Student: The target is a maleate cis-trans isomerase family protein from Burkholderiaceae: MSEISLQDDAYVRLHFALDDGLCRRAAIGLVVLATDHTIEHEWRRLLTQDGVAFYESRVLNSPDITPERLAEMEERIAPAVALIRPAERIDVVAFGCTSASMVIGEENVFARIHEARPGVACTTPITAALAALRALGVQRAGLLTPYVRSINDYMREYIEARGVGITRMASFEHMNDNEVARIDAAS

The starting nanobody, numbered sequentially along its chain, is: DVQLVESGGGLVQPGGSLRLSCAASGRDLSFSAMGWFRQAPGKAREFVVAIKFGKIMYDAVSLEGRFTISRDNAKNTVYLQINSLRPEDTAVYYCASWLQLPDSKSQIEKGVDYWGQGTLVTVSS

Predicted starting complex, target first:
């Protein structure tokens, strides 16, 4: 029992019990592009299950979508993942960019994540989308993107190589990621 | 439909240099990988070098000193500069493209999405 000056008498040690906290069912790491304005809002509305939490880190990217800038972004993935709950449990890491995941390549994205968290389960939007289409038995789909033709052609071939035919493709053909987030959803 | 057309092959003396070109058509390959294989007479086709964005992968470190790959995305073209040519460099050189380069060199040929028809390089002995 501490015998305390007047300041010490104002101090009370409280008893507590630990629980598993906000992520007791699942702890999700999310890597977000610096230019992304929407994925955090969408995930907060979708991931409402008690005991499921996500924790995020941002990766610097260029507003311009070019091969050189995507290569630079790839090298920033591991440092960004390392900032997510250091030394704490993460059950899965998601890289939150569809086009970058396809151009860099899903396997390369996973390798960069594993540099920071060896063996962690990994996903990306295209990884999850293809898995969902497979589970639903979908073999043909339409593709709507904000990107220019060269990126869209690459994405179509990537998706078709994985067993989903693209029957129609439409695009706003916008190169600037910051402006992409402001495209009216009603369009 | 993607087509790859090689050019620049020919007869060259040992110690000489040669620049091969591979022009792609049908699709902009700026976001794809491109590279080169070669097949010497009586041997299996072998990987030489590939480039994706600014990253370059050689089959062996020994090639780095004599073989230089570069690309011009505006022309949809990849180049192979071969210096200090040796008789063992005699081969048909094939251009190739990949949506994704495989992780392992053992799978790199199987992963090729499009092939050129080849251009012959002969180094006189």

Tutor: All structures and binding outcomes here are computational predictions, not assay results.

Student: Does the Arg27→Asn + Phe31→His + Tyr114→Lys variant enhance binding?

Tutor: No, predicted binding falls far below the starting design, our reference, and no reliable pose emerges. In CDR1, Arg27 forms a salt bridge with target Glu157, while Phe31 nestles among target Pro67, Val103, Ile151 and Tyr154. Losing that charge and making the ring polar could both hurt. CDR3's Tyr114 only grazes target Glu157.

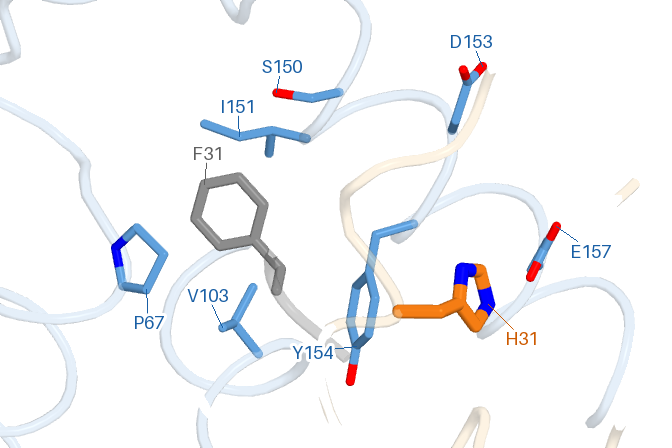
Phe31→His overlaid on the earlier pose near target Pro67, Val103 and Tyr154, with the old side chain gray, the new orange and the target blue. These views use one predicted model apiece and draw its polar contacts as dashes; the text counts only contacts that most of the models share.

Student: How would you characterise the impact of Asp28→Tyr + Phe31→Leu + Phe53→Leu on the bound state?

Tutor: It is predicted to be strongly destabilised, with no dependable placement. In the reference, Asp28 touches target Ser150, and CDR2's Phe53 covers target Pro67, Ala71 and Val103. Leucine stays hydrophobic but may not replace Phe31's broad ring, though no mutation is isolated.

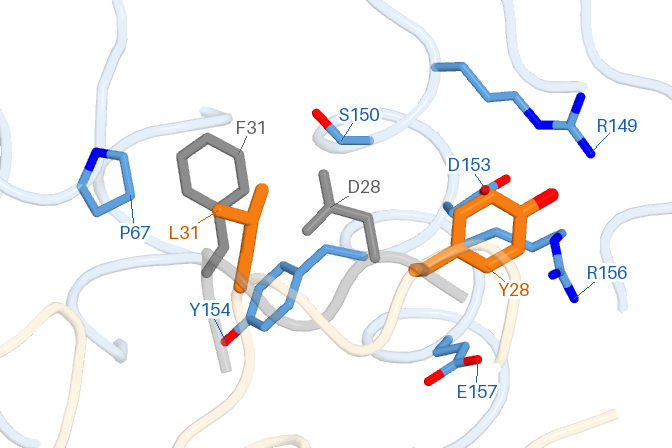
Phe31→Leu + Asp28→Tyr overlaid on the earlier pose near target Pro67, Ser150 and Tyr154.

Student: Predict the outcome of Ser32→His + Gln100→Asn + Asp103→Val on complex formation.

Tutor: It is predicted to be favoured, making this the new reference. CDR1's Ser32 hardly reaches target Tyr154, whereas histidine packs against it and hydrogen-bonds to target Glu157. In CDR3, the shorter Asn100 keeps hydrogen bonds to target Tyr154 and the Met102 backbone. Binder Asp103 sits near target Glu107, a like charge, while valine packs against Glu107 and Asn108. Relieved repulsion and the added bond plausibly both contribute.

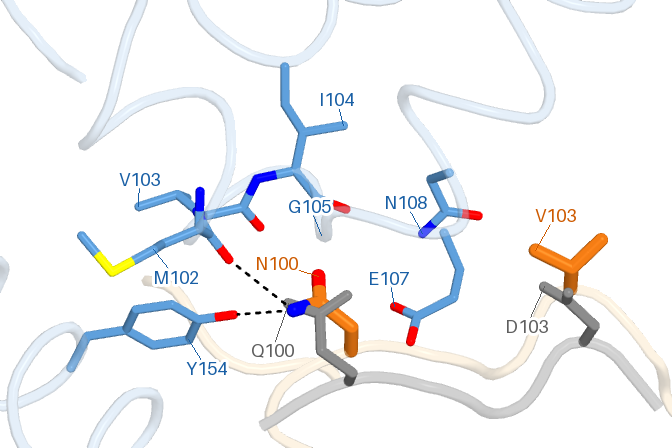
Gln100→Asn + Asp103→Val beside target Met102, Glu107, Asn108 and Tyr154.

Student: Before I order His32→Ile + Lys55→His + Leu99→Trp, does it hurt binding?

Tutor: Yes, predicted binding suffers badly, leaving no trustworthy pose. Isoleucine cannot make His32's hydrogen bond, and histidine is a poor substitute for CDR2's Lys55, which pairs with target Glu74 and Glu75. Tryptophan may also crowd the spot where CDR3's Leu99 meets target Tyr154 and Glu157.

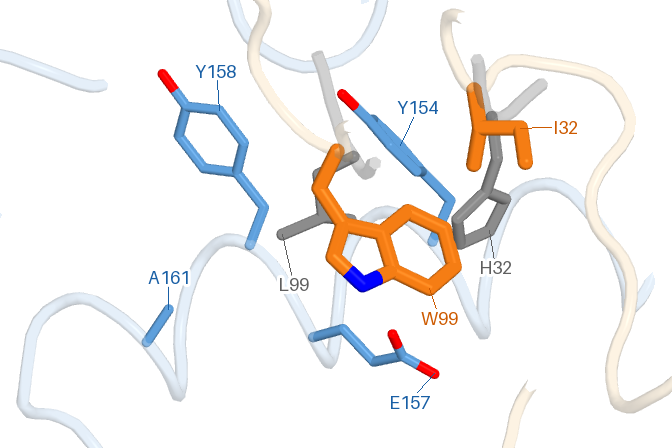
Leu99→Trp + His32→Ile near target Tyr154, Glu157 and Tyr158.

Student: How would binding shift if the binder took on Lys55→Arg + Leu101→Thr?

Tutor: It is predicted to weaken. Arg55 keeps the salt bridge to target Glu75 and touches Ala71, but loses Glu74, which may be the cost. CDR3 position 101 only brushes target Asn108 either way. Binder Lys52 and Phe53 gain contacts with target Ile104, so the contacts give no clean explanation.

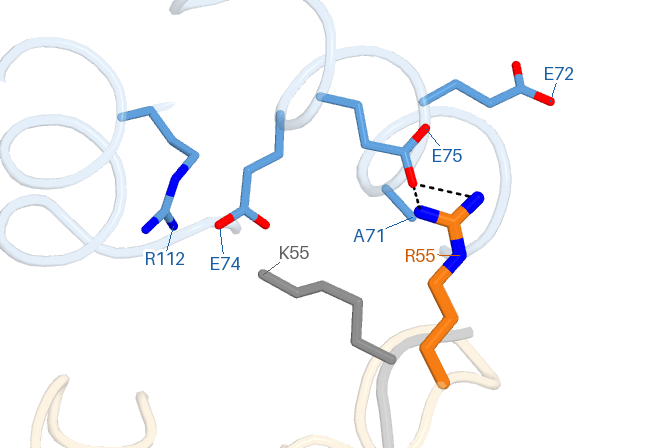
Lys55→Arg beside target Ala71, Glu74 and Glu75.

Student: How does Arg27→Glu + Lys55→Asp + Leu99→Gly compare with the reference in affinity?

Tutor: It falls far short in the prediction, without a credible pose. Two positive binder residues that pair with target glutamates become negative, probably turning attraction into repulsion. Glycine also strips away Leu99's side-chain packing.

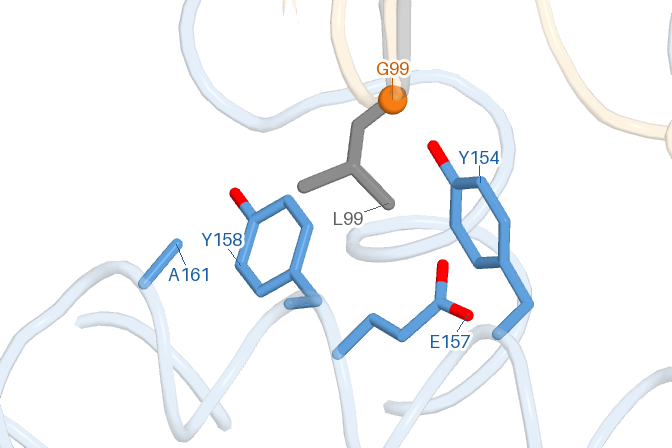
Leu99→Gly near target Tyr154, Glu157 and Tyr158.

Student: Does Ser30→Asp + Phe53→Asp enhance binding?

Tutor: No, predicted binding drops sharply and the placement is uncertain. CDR1's Ser30 skims target Pro67, and Phe53 lies against target Pro67, Leu70, Ala71 and Val103. Carboxylates are costly to remove from water, so this nonpolar patch probably suits them poorly.

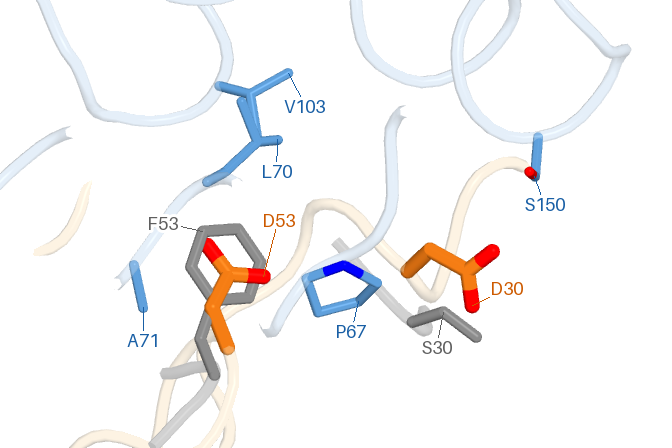
Phe53→Asp + Ser30→Asp overlaid on the earlier pose near target Pro67, Leu70 and Ala71.

Student: What is the impact of Asp28→Thr + Lys52→Thr + Leu99→Val on the bound state?

Tutor: It is heavily destabilised in the model, which finds no convincing pose. CDR2's Lys52 hydrogen-bonds to target Tyr154 and the target's Val103 backbone, a reach threonine probably lacks. Valine likewise shortens Leu99. Asp28 has only its contact with target Ser150 to lose.

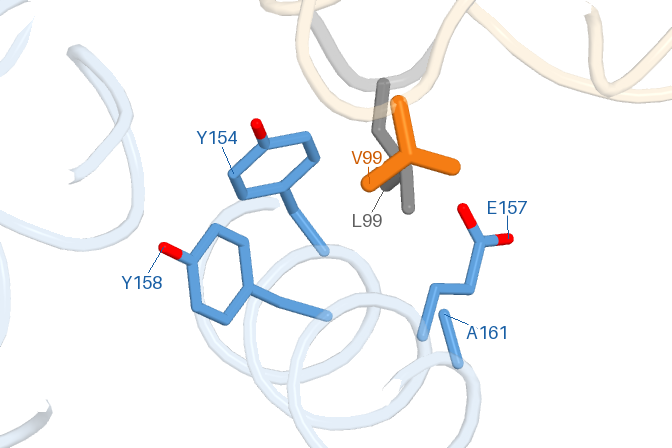
Leu99→Val near target Tyr154, Glu157 and Tyr158.

Student: Predict the outcome of Phe53→Gly + Tyr114→Gln on complex formation.

Tutor: It is predicted to be favoured, and this becomes the reference. Gly53 only skims target Pro67, Glu68 and Ala71, and Gln114 loses tyrosine's faint touch on target Glu157. Binder Lys52 gains packing against target Val103, though Phe31 loses target Leu70 and Lys55 loses target Glu75. The contacts don't explain the gain; perhaps glycine lets CDR2 settle more comfortably.

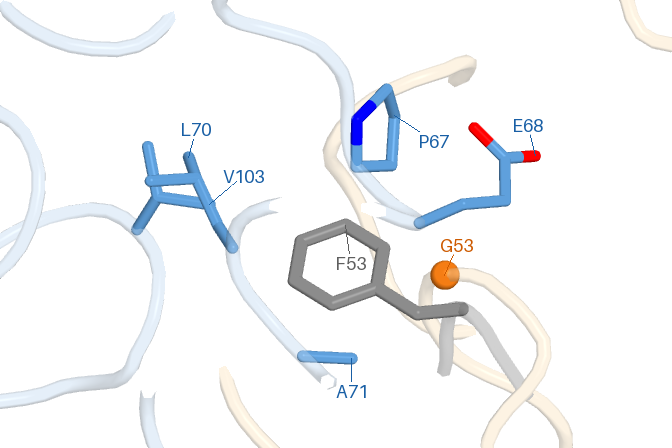
Phe53→Gly beside target Pro67, Leu70 and Ala71.

Student: Does Asp28→Glu + Ser30→Tyr + Phe31→Tyr hurt binding?

Tutor: No, it is predicted to be essentially neutral, so the reference stays. Tyr31 preserves phenylalanine's packing and adds a hydrogen bond to the target's Ile65 backbone. Tyr30 rests on target Pro67, while Glu28 loses a marginal touch on target Ser150. Keeping an aromatic ring at 31 may be what matters.

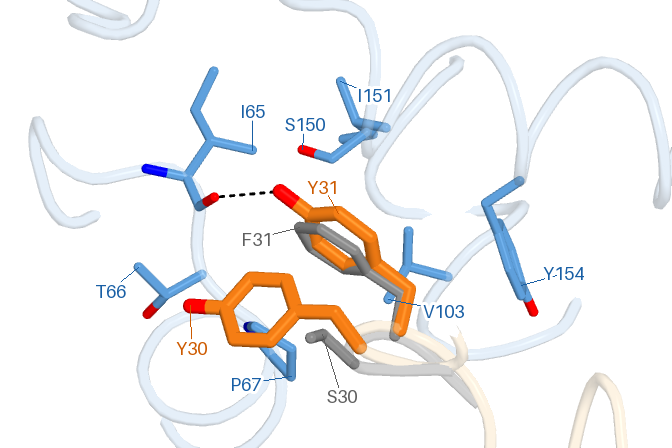
Phe31→Tyr + Ser30→Tyr beside target Ile65, Pro67 and Tyr154.

Student: How would binding shift with Asn100→Leu + Val103→Thr?

Tutor: It would likely weaken. Asn100 now hydrogen-bonds to target Tyr154 and the backbone of target Val103 and Ile104. Leucine gains packing against target Tyr158 but cannot make those bonds. Binder Thr103 largely gives up valine's packing on target Glu107, Asn108 and Ala111, and binder Leu101 loses its backbone bond to Asn108. CDR3 seems to loosen at several points.

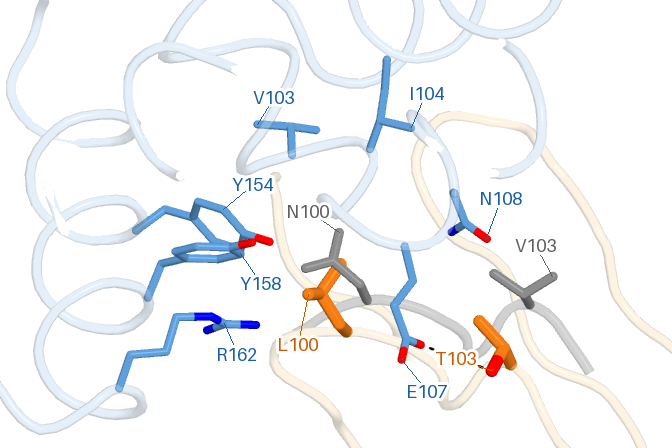
Asn100→Leu + Val103→Thr near target Ile104, Glu107, Asn108 and Tyr154.

Student: How does Lys52→Arg + Gly53→Trp compare with the reference in affinity?

Tutor: Its predicted affinity falls short. Trp53 spreads across target Pro67, Leu70, Ala71, Glu74, Val103 and Ile104. Arg52 bonds to the target backbone but loses lysine's bond to Tyr154, and binder Lys55 loses its salt bridge to target Glu74. The extra packing may not repay those polar losses.

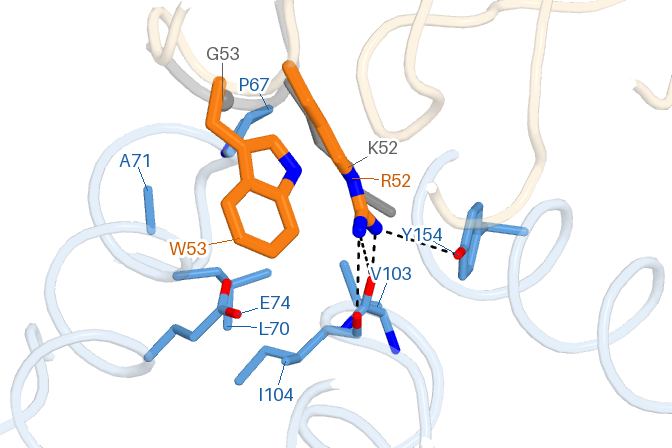
Gly53→Trp + Lys52→Arg beside target Pro67, Glu74, Val103 and Tyr154.

Student: Does Phe31→Val + Asn100→Leu + Val103→Phe enhance binding?

Tutor: No, predicted binding is far poorer, with no reliable pose. Valine removes the ring at 31, leucine again removes Asn100's hydrogen-bonding amide, and phenylalanine may be too bulky beside target Glu107 and Asn108. Their shares cannot be separated.

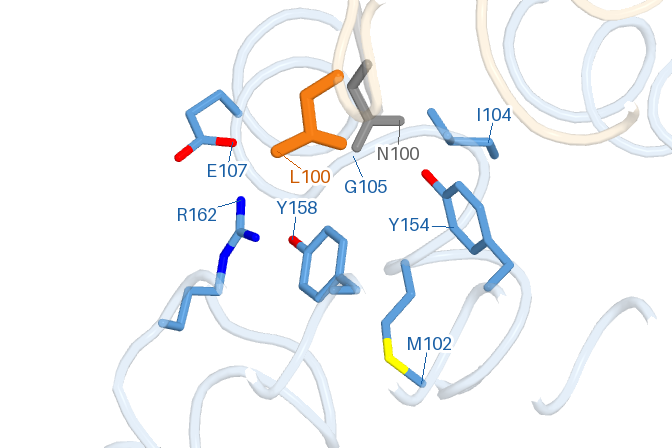
Asn100→Leu overlaid on the earlier pose near target Ile104, Gly105 and Tyr154.

Student: How would you characterise the bound state after Asp28→Ser + Gly53→Trp + Met57→Asp?

Tutor: It is predicted to be destabilised. Neither Ser28 nor position 57 in CDR2 holds a steady contact. Trp53 again packs widely, but binder Lys52 loses its packing on target Val103 and its bond to target Tyr154. Both tryptophan variants lose that bond, suggesting that bulk here may disturb its neighbour.

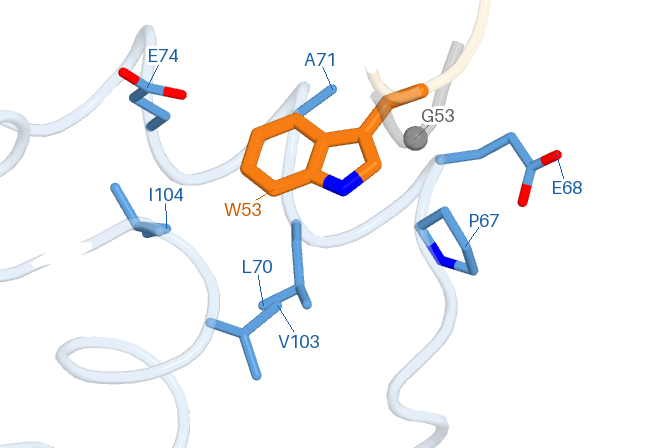
Gly53→Trp beside target Pro67, Leu70, Ala71 and Val103.

Student: Predict the outcome of His32→Tyr + Lys52→Arg on complex formation.

Tutor: It is predicted to be disfavoured. Tyr32 still packs against target Tyr154 but loses histidine's hydrogen bond to target Glu157. Arg52 gains a salt bridge with target Glu74 and a bond to the Ile104 backbone, yet again lacks the Tyr154 bond. The gains apparently fail to offset the losses.

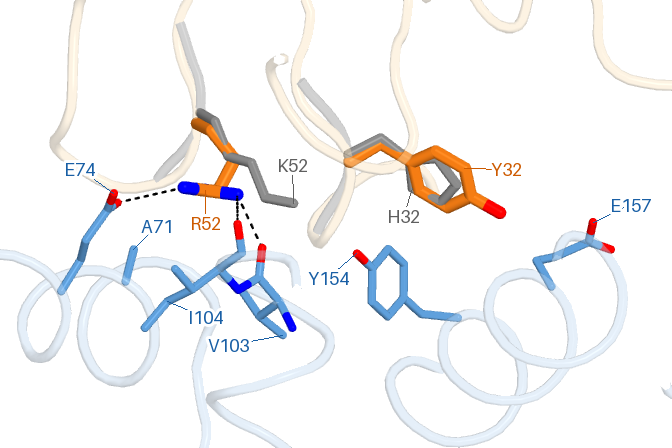
Lys52→Arg + His32→Tyr beside target Glu74, Tyr154 and Glu157.

Student: Which design is best overall?

Tutor: The one carrying Ser32→His + Phe53→Gly + Gln100→Asn + Asp103→Val + Tyr114→Gln. It is predicted to bind far better than the start, with moderate confidence in its interface: DVQLVESGGGLVQPGGSLRLSCAASGRDLSFHAMGWFRQAPGKAREFVVAIKGGKIMYDAVSLEGRFTISRDNAKNTVYLQINSLRPEDTAVYYCASWLNLPVSKSQIEKGVDQWGQGTLVTVSS

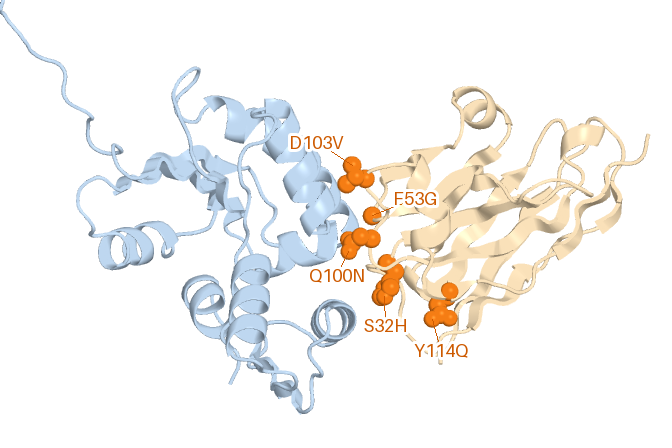
The final complex, target pale blue and binder pale orange, with side chains that differ from the start as orange spheres.

Student: What does this target want from a binder?

Tutor: Because mutations come in groups, each preference is an inference. The predictions favour surrounding target Tyr154 with an aromatic ring at binder 31, leucine at 99, and hydrogen bonds from Lys52 and Asn100, which also grip the target backbone around Val103. Target Glu157 suits binder Arg27 and His32, and target Glu74 suits binder Lys55. Beside target Glu107, they favour a small hydrophobic residue such as valine at binder 103, and glycine is enough at 53.

They disfavour acidic residues facing those glutamates or the Pro67 patch, resizing Leu99, and trading the hydrogen bonds to Tyr154 for extra bulk.